# An antibody against an anti-sigma factor antagonist

The binder covers a mostly helical face of an anti-sigma factor antagonist from Acanthopleuribacteraceae, with hydrophobic side chains, charged residues and adjoining loops.

Target: MTVKCDTLDNLTVIRVAGRLDSVTCSELEDKTLRTIGAGQHNLILDLSEVPFISSAGLRVILIATKKVHGQGKLVLCGLKAQVREIIEMAGFHNIIKVYDDLEGAKAVFG

Starting antibody Fv: VH: EVQLLESGGDLIQPGGSLRLSCAASGVFDDDYGMSWVRQAPGKGLEWVSIIWDELIIAYADSVKGRFTISRDNSKNTLYLQMHSLRAEDTAVYYCAREDSKGAFDVWGKGTTVTVSS VL: DIVMTQSPSFLSASVGDRVTITCRASQGISYELAWYQQKPGKAPKLLIQAASSLESGVPSRFSGSGSGTEFTLTISSLQPEDFATYYCQQDFSLIRTFGQGTKVEIK

Folding the sequences together gives this model.
Amino acid sequence: MTVKCDTLDNLTVIRVAGRLDSVTCSELEDKTLRTIGAGQHNLILDLSEVPFISSAGLRVILIATKKVHGQGKLVLCGLKAQVREIIEMAGFHNIIKVYDDLEGAKAVFG
Amino acid sequence: EVQLLESGGDLIQPGGSLRLSCAASGVFDDDYGMSWVRQAPGKGLEWVSIIWDELIIAYADSVKGRFTISRDNSKNTLYLQMHSLRAEDTAVYYCAREDSKGAFDVWGKGTTVTVSS
Amino acid sequence: DIVMTQSPSFLSASVGDRVTITCRASQGISYELAWYQQKPGKAPKLLIQAASSLESGVPSRFSGSGSGTEFTLTISSLQPEDFATYYCQQDFSLIRTFGQGTKVEIK
Repeated sequence: MTVKCDTLDNLTVIRVAGRLDSVTCSELEDKTLRTIGAGQHNLILDLSEVPFISSAGLRVILIATKKVHGQGKLVLCGLKAQVREIIEMAGFHNIIKVYDDLEGAKAVFG
Repeated sequence: EVQLLESGGDLIQPGGSLRLSCAASGVFDDDYGMSWVRQAPGKGLEWVSIIWDELIIAYADSVKGRFTISRDNSKNTLYLQMHSLRAEDTAVYYCAREDSKGAFDVWGKGTTVTVSS
Repeated sequence: DIVMTQSPSFLSASVGDRVTITCRASQGISYELAWYQQKPGKAPKLLIQAASSLESGVPSRFSGSGSGTEFTLTISSLQPEDFATYYCQQDFSLIRTFGQGTKVEIK
């Protein structure tokens, strides 16, 4: 699994590639928490190269979403079909906005 | 260090209602999920319900529509409201905290619910 | 629901024996498996999470392995305090499920 970060002004795009499970999720958790701790509260999580997510991965996303609440927002983009189904069945679509691709997600931040 | 203590278990007739409580002591971090797990006499462990957030909740099929999980962070307390109790709900009920990877790393001592006529 | 099946249900062994318990998931769960030990009248105790990560304070004679659908708990040299019931549990799904348990008895 790889995690790549690109910050432009007040928006940070975090690109994840590979399986997001209890073995691999700590890298994403560290990256999101460090990004938020550095003052970045507008986040896009690009999951377009994530074929698989477990509840451990969902927990990382939930925690990051709660930590930016009130100061900015976290959105998701590029969900593959299996990942989208898991996110929707867990009810995350009620808490986090999901976009088809990175360009759509960026447009939300102006 | 978090310690968990369940209460509210009782002897009750079929069709009755009961509310279990789980009090947490020490620093209670509400970023971690909480669950109820039960064990009928002489049987294995059965997961009952989990709450991550008031909007992120799940139940075992055997209890859906009859049990409601909730938490009150101001009181550091997890609840299980049980309705329409059946004989097969007889068990020791444990509350448990998830760690960051989803395993149950902290357990209470359990509270006993007995449903019989 | 993801069905977890343990084998064997009962295991008779002597102190010093190598003990192996297997757990099979009805679908792929990656590494999302925990092992618990339970002694009579006590709450379960977490031994291993994420298939192979040993919990703090758990003796190194315990080890876990596997991924996908097949998982193994191994006790390399059984000690008197290890006679207990062992459960696997998947945490891949928000809906959790346990195996039926494996009771390890003195031979």

All structures and effects come from computation, and none has experimental confirmation. H: and L: mark the binder's heavy and light chains, each numbered sequentially; unprefixed residues are the target's. Each step edits the best design so far and is compared with it.

## The light chain and the target's loops

Step 1. Is L:E32T + L:A50V + L:F92Y tolerated without loss of affinity?

Prediction: No, much affinity is lost. L:Glu32 normally hydrogen-bonds to Ser22, L:Phe92 rests against Phe52 and Ser54, and L:Ala50 grazes Val23. Threonine may be too short to reach Ser22, but the variant has no reliable pose to test that against.

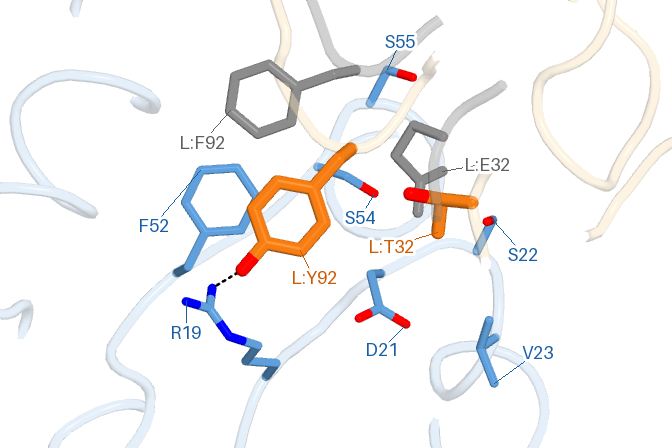
L:F92Y and L:E32T near Asp21, Ser22, Phe52 and Ser54, with old side chains gray, new ones orange and target residues blue. In every panel, a dashed line is a polar contact in that particular model; a bond that most other predictions lack is treated as absent in the text.

Step 2. Would H:S100P + L:S30G + L:S93N be expected to raise or lower binding?

Prediction: Neither; it likely stays unchanged. L:Gly30 gives up the serine's hydrogen bonds to Arg19 and Asp21, while L:Glu32 gains one to Ser54, perhaps compensating. H:Pro100 and L:Asn93 only brush the target.

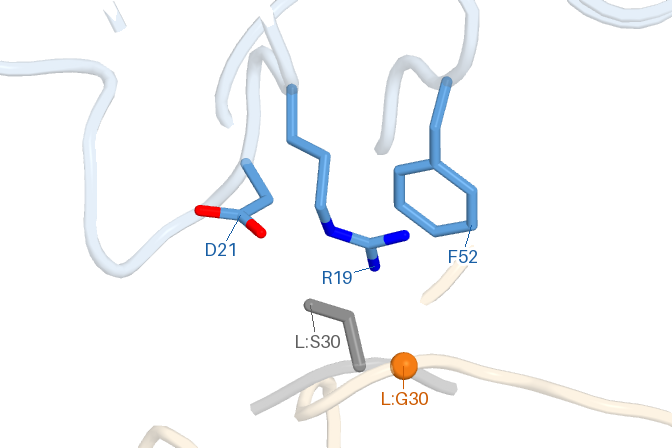
L:S30G beside Arg19, Asp21 and Phe52.

Step 3. For binding, is H:Y32Q + H:I56F + L:S30H an upgrade or a downgrade?

Prediction: A large downgrade. The edits replace H:Tyr32 against Arg59, H:Ile56 against Phe92 and Ile95, and L:Ser30 beside Arg19. The new rings might crowd their sites, but without a trustworthy pose the cause stays open.

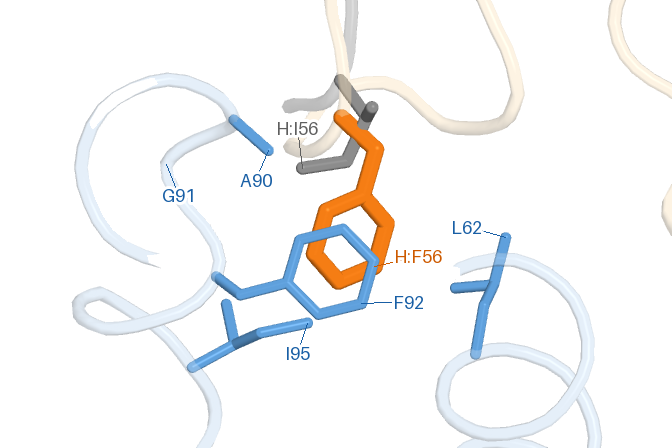
H:I56F beside Leu62, Phe92 and Ile95.

Step 4. Would H:G33R + L:F92H + L:S93A hurt how the binder sticks?

Prediction: Yes, badly, and no dependable pose emerges. H:G33R puts a large positive side chain where glycine skimmed the positive Arg59, and L:F92H makes the ring facing Phe52 more polar. Either could be costly; L:Ser93 had little contact to lose.

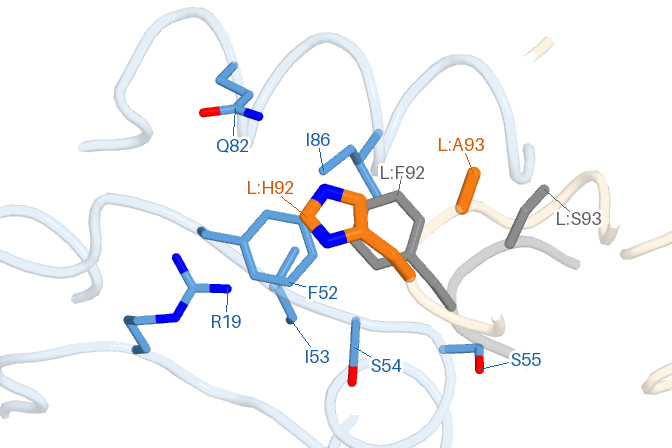
L:F92H and L:S93A near Phe52, Ser54 and Ser55.

Step 5. Is binding lower or higher after H:A58Q + L:S30G + L:Y31R?

Prediction: Higher. In CDR-L1, L:Arg31 keeps the tyrosine's contact with Val23 and adds a salt bridge to Asp21, despite nearby Arg19. In CDR-H2, H:Gln58 reaches the Met89 backbone with a hydrogen bond that alanine cannot make. These gains plausibly outweigh the loss of L:Ser30's hydrogen bonds and the H:Asp53 bridge to Lys66. All three edits carry forward.

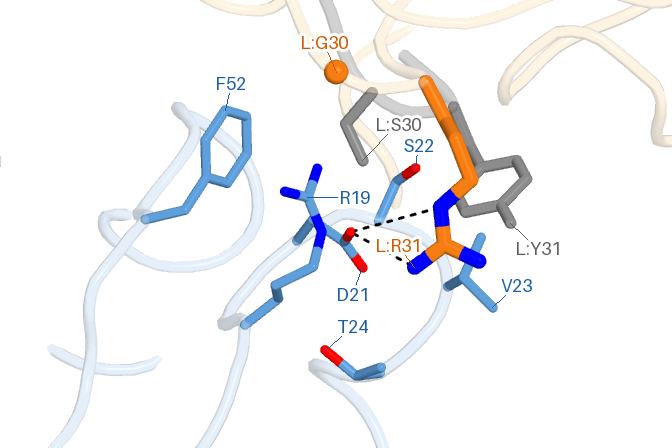
L:Y31R and L:S30G beside Arg19, Asp21, Val23 and Phe52.

## The helical face and its borders

Step 6. What is the binding outcome of H:W52L + L:D91Y + L:R96K?

Prediction: Severely impaired binding. H:Trp52 spans Ser55, Leu58, Arg59, Leu62 and Phe92, whereas the smaller leucine reaches only Leu62, a likely source of the damage. L:Tyr91 keeps the backbone hydrogen bond to Ser55, but L:Lys96 loses the arginine's bond to that serine. Salt bridges to Asp21 and Lys66 also disappear.

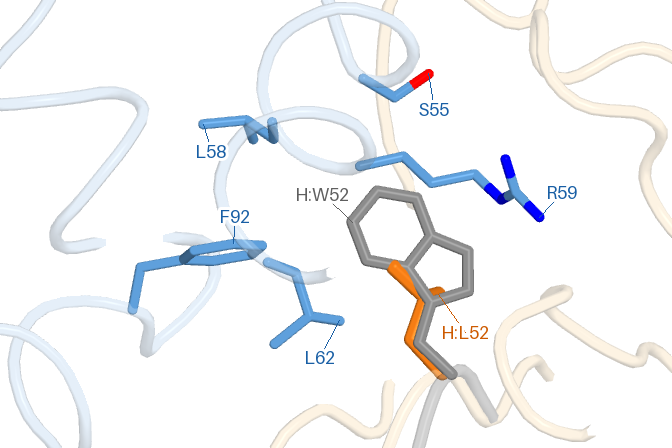
H:W52L among Ser55, Leu58, Arg59, Leu62 and Phe92.

Step 7. Does affinity survive H:Q58V + H:K101Q intact?

Prediction: No, it drops. H:Val58 touches Ala90 but cannot replace the hydrogen bond to Met89, and H:Trp52 loses Leu58, Arg59 and Leu62. A new bond from H:Gln101 to the Ser22 backbone apparently falls short of compensating.

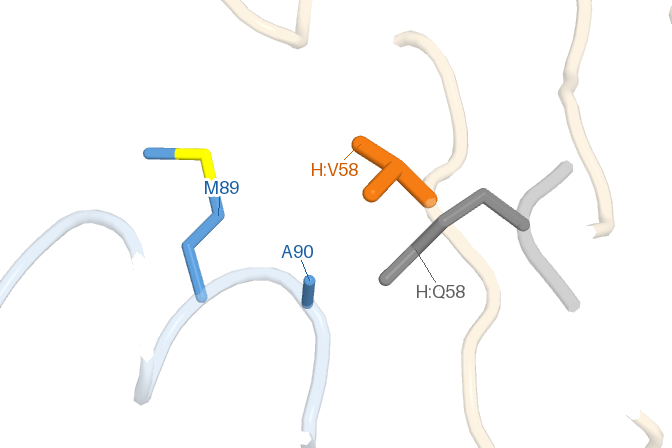
H:Q58V beside Met89 and Ala90.

Step 8. Should H:L55I + H:S100H + L:F92S raise or lower binding?

Prediction: Lower it sharply. L:Ser92 is too small to cover Phe52, Ser54 and Ile86 as phenylalanine does, and the backbone bond to Ser55 goes too. H:Ile55 still meets Ile95, while H:His100 trades a backbone bond to Arg59 for packing. The missing ring is a likely culprit, though the links from H:Gln58 to Met89 and L:Arg31 to Asp21 also break.

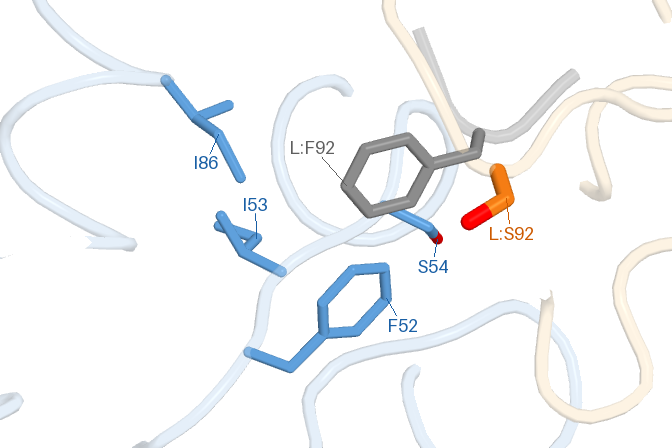
L:F92S beside Phe52, Ser54 and Ile86.

Step 9. Is H:I56T + H:S100G + H:K101H an upgrade or a downgrade for binding?

Prediction: A steep downgrade, with no credible pose. H:Thr56 brings a hydroxyl to a site facing the hydrophobic Phe92 and Ile95. The other edits alter CDR-H3 where it met Arg59 and Ser22, so the blame cannot be assigned.

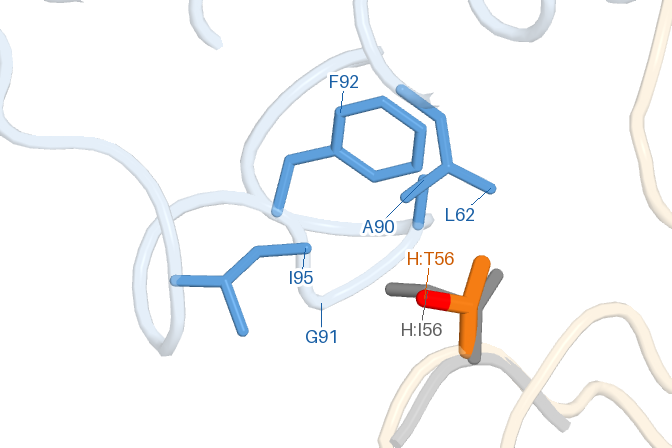
H:I56T beside Leu62, Phe92 and Ile95.

Step 10. Does H:S100P + L:R31N + L:F92L weaken the binder's hold?

Prediction: Yes. Neutral L:Asn31 loses the Asp21 salt bridge and the packing on Val23, and H:Pro100 loses the backbone bond to Arg59. L:Leu92 retains the phenylalanine's contacts, so the other two look more responsible. Salt bridges gained elsewhere, to Arg59 and Lys66, do not make up the difference.

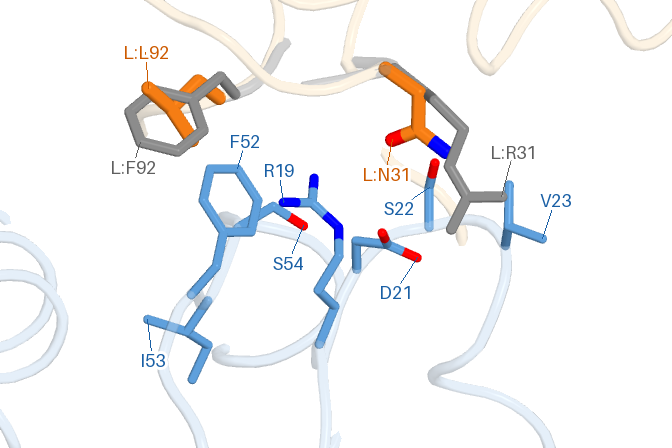
L:F92L and L:R31N near Asp21, Val23, Phe52 and Ser54.

## The third CDRs and CDR-H2

Step 11. Is binding weaker or stronger after H:S100K + H:K101R + L:D91T?

Prediction: Stronger. Long, positive H:Lys100 forms a salt bridge with Glu29 in place of the serine's backbone bond to Arg59, and H:Asp53 regains Lys66. H:Arg101 still lies against Ser22, and L:Thr91 keeps the backbone bond to Ser55. The added charge pairs probably explain the gain, and all three edits are kept.

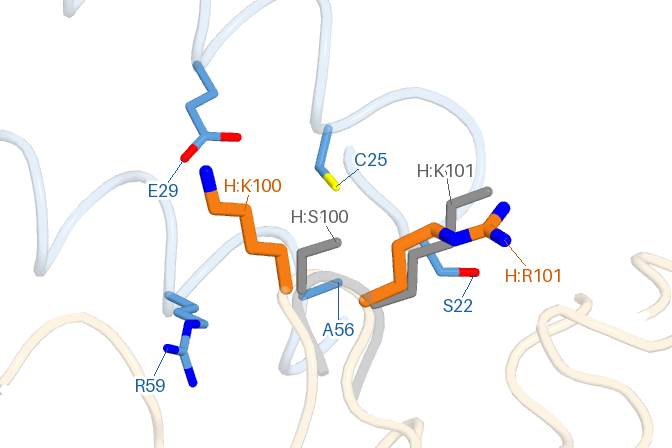
H:S100K and H:K101R near Ser22, Glu29 and Arg59.

Step 12. How does binding fare with H:I56Y + H:Q58E?

Prediction: It is impaired. H:Tyr56 keeps Phe92 but loses Ile95, and H:Trp52 slips off Ser55 and Phe92, suggesting that the bulky ring disturbs its neighbours. H:Glu58 loses the Met89 bond, plausibly because a carboxylate cannot donate a hydrogen to a backbone carbonyl as glutamine can.

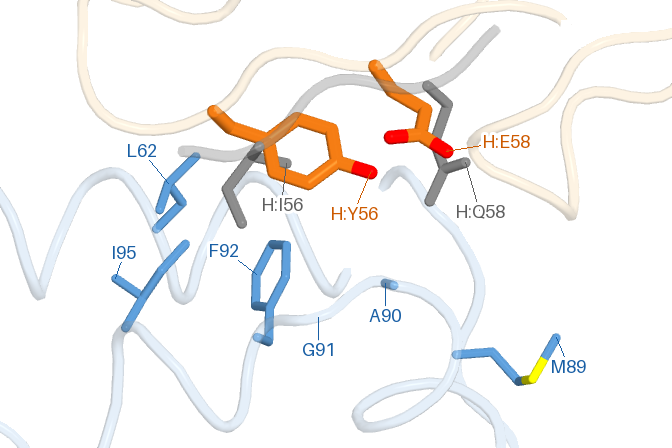
H:I56Y and H:Q58E near Met89, Phe92 and Ile95.

Step 13. Can the binder take H:L55E + L:S93L without losing affinity?

Prediction: Yes, and affinity even improves. L:Ser93 hardly reached Ser55, whereas leucine settles against Met89, a reasonable hydrophobic match. H:Glu55 still rests on Ile95, so this position apparently accepts a charge. Both edits carry forward, although L:Arg96 loses its bond to Ser55.

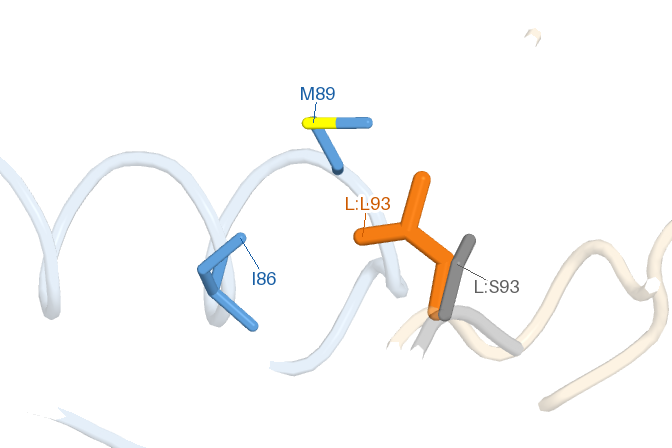
L:S93L beside Ile86 and Met89.

Step 14. Would H:I56F + H:K100H + L:G30R likely raise or lower binding?

Prediction: Lower it greatly. The edits replace H:Ile56 against Leu62, Phe92 and Ile95, remove the lysine paired with Glu29, and add positive charge near Arg19. Each is a plausible liability, but no convincing pose is available to separate them.

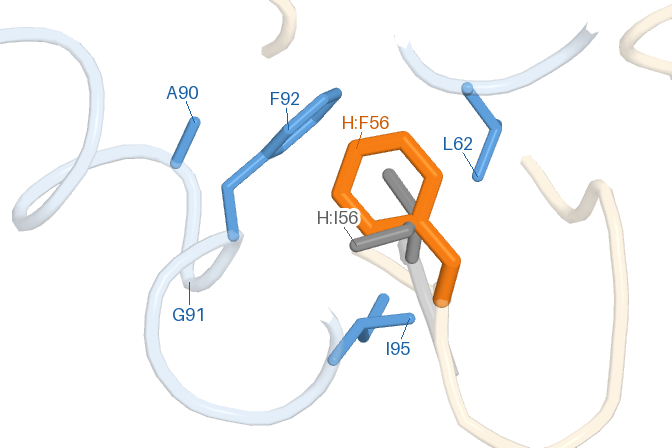
H:I56F near Leu62, Phe92 and Ile95.

Step 15. For binding, is L:F92Y + L:L93V a move up or down?

Prediction: Neither; a sideways move, and the edits are not kept. L:Tyr92 preserves the ring's contacts and adds a hydrogen bond to Gln82, while the shorter L:Val93 only grazes Met89. These changes may cancel. Tyrosine's fit here suggests that the other edits drove the loss in step 1.

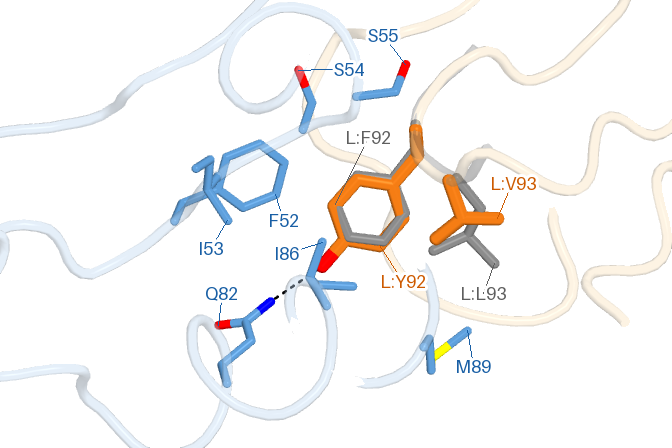
L:F92Y and L:L93V near Phe52, Gln82, Ile86 and Met89.

## The whole interface

The best design overall comes from step 13 and is predicted to bind far better than the start. It carries H:L55E + H:A58Q + H:S100K + H:K101R + L:S30G + L:Y31R + L:D91T + L:S93L.

Final sequence: VH: EVQLLESGGDLIQPGGSLRLSCAASGVFDDDYGMSWVRQAPGKGLEWVSIIWDEEIIQYADSVKGRFTISRDNSKNTLYLQMHSLRAEDTAVYYCAREDKRGAFDVWGKGTTVTVSS VL: DIVMTQSPSFLSASVGDRVTITCRASQGIGRELAWYQQKPGKAPKLLIQAASSLESGVPSRFSGSGSGTEFTLTISSLQPEDFATYYCQQTFLLIRTFGQGTKVEIK

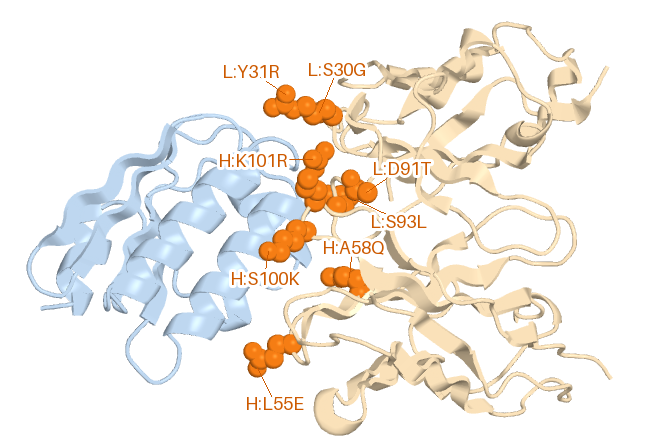
The final complex, with the target pale blue, the binder pale orange and side chains that differ from the start as orange spheres.

Because edits always came in groups, preferences at single positions are inferences. The predictions favor a hydrophobic centre, with H:Trp52 and H:Ile56 covering Leu62 and Phe92, phenylalanine or tyrosine at L:92 against Phe52 and Ile86, and L:Leu93 on Met89.

Around it, they favor long positive side chains at L:31 and H:100 for Asp21 and Glu29, an acidic partner such as H:Asp30 for Lys66, and hydrogen bonds from L:Glu32 to Ser22 and from H:Gln58 to the Met89 backbone. They argue against shrinking H:Trp52, placing serine or histidine at L:92, putting an aromatic ring or threonine at H:56, and giving up the Asp21 salt bridge or the Met89 hydrogen bond.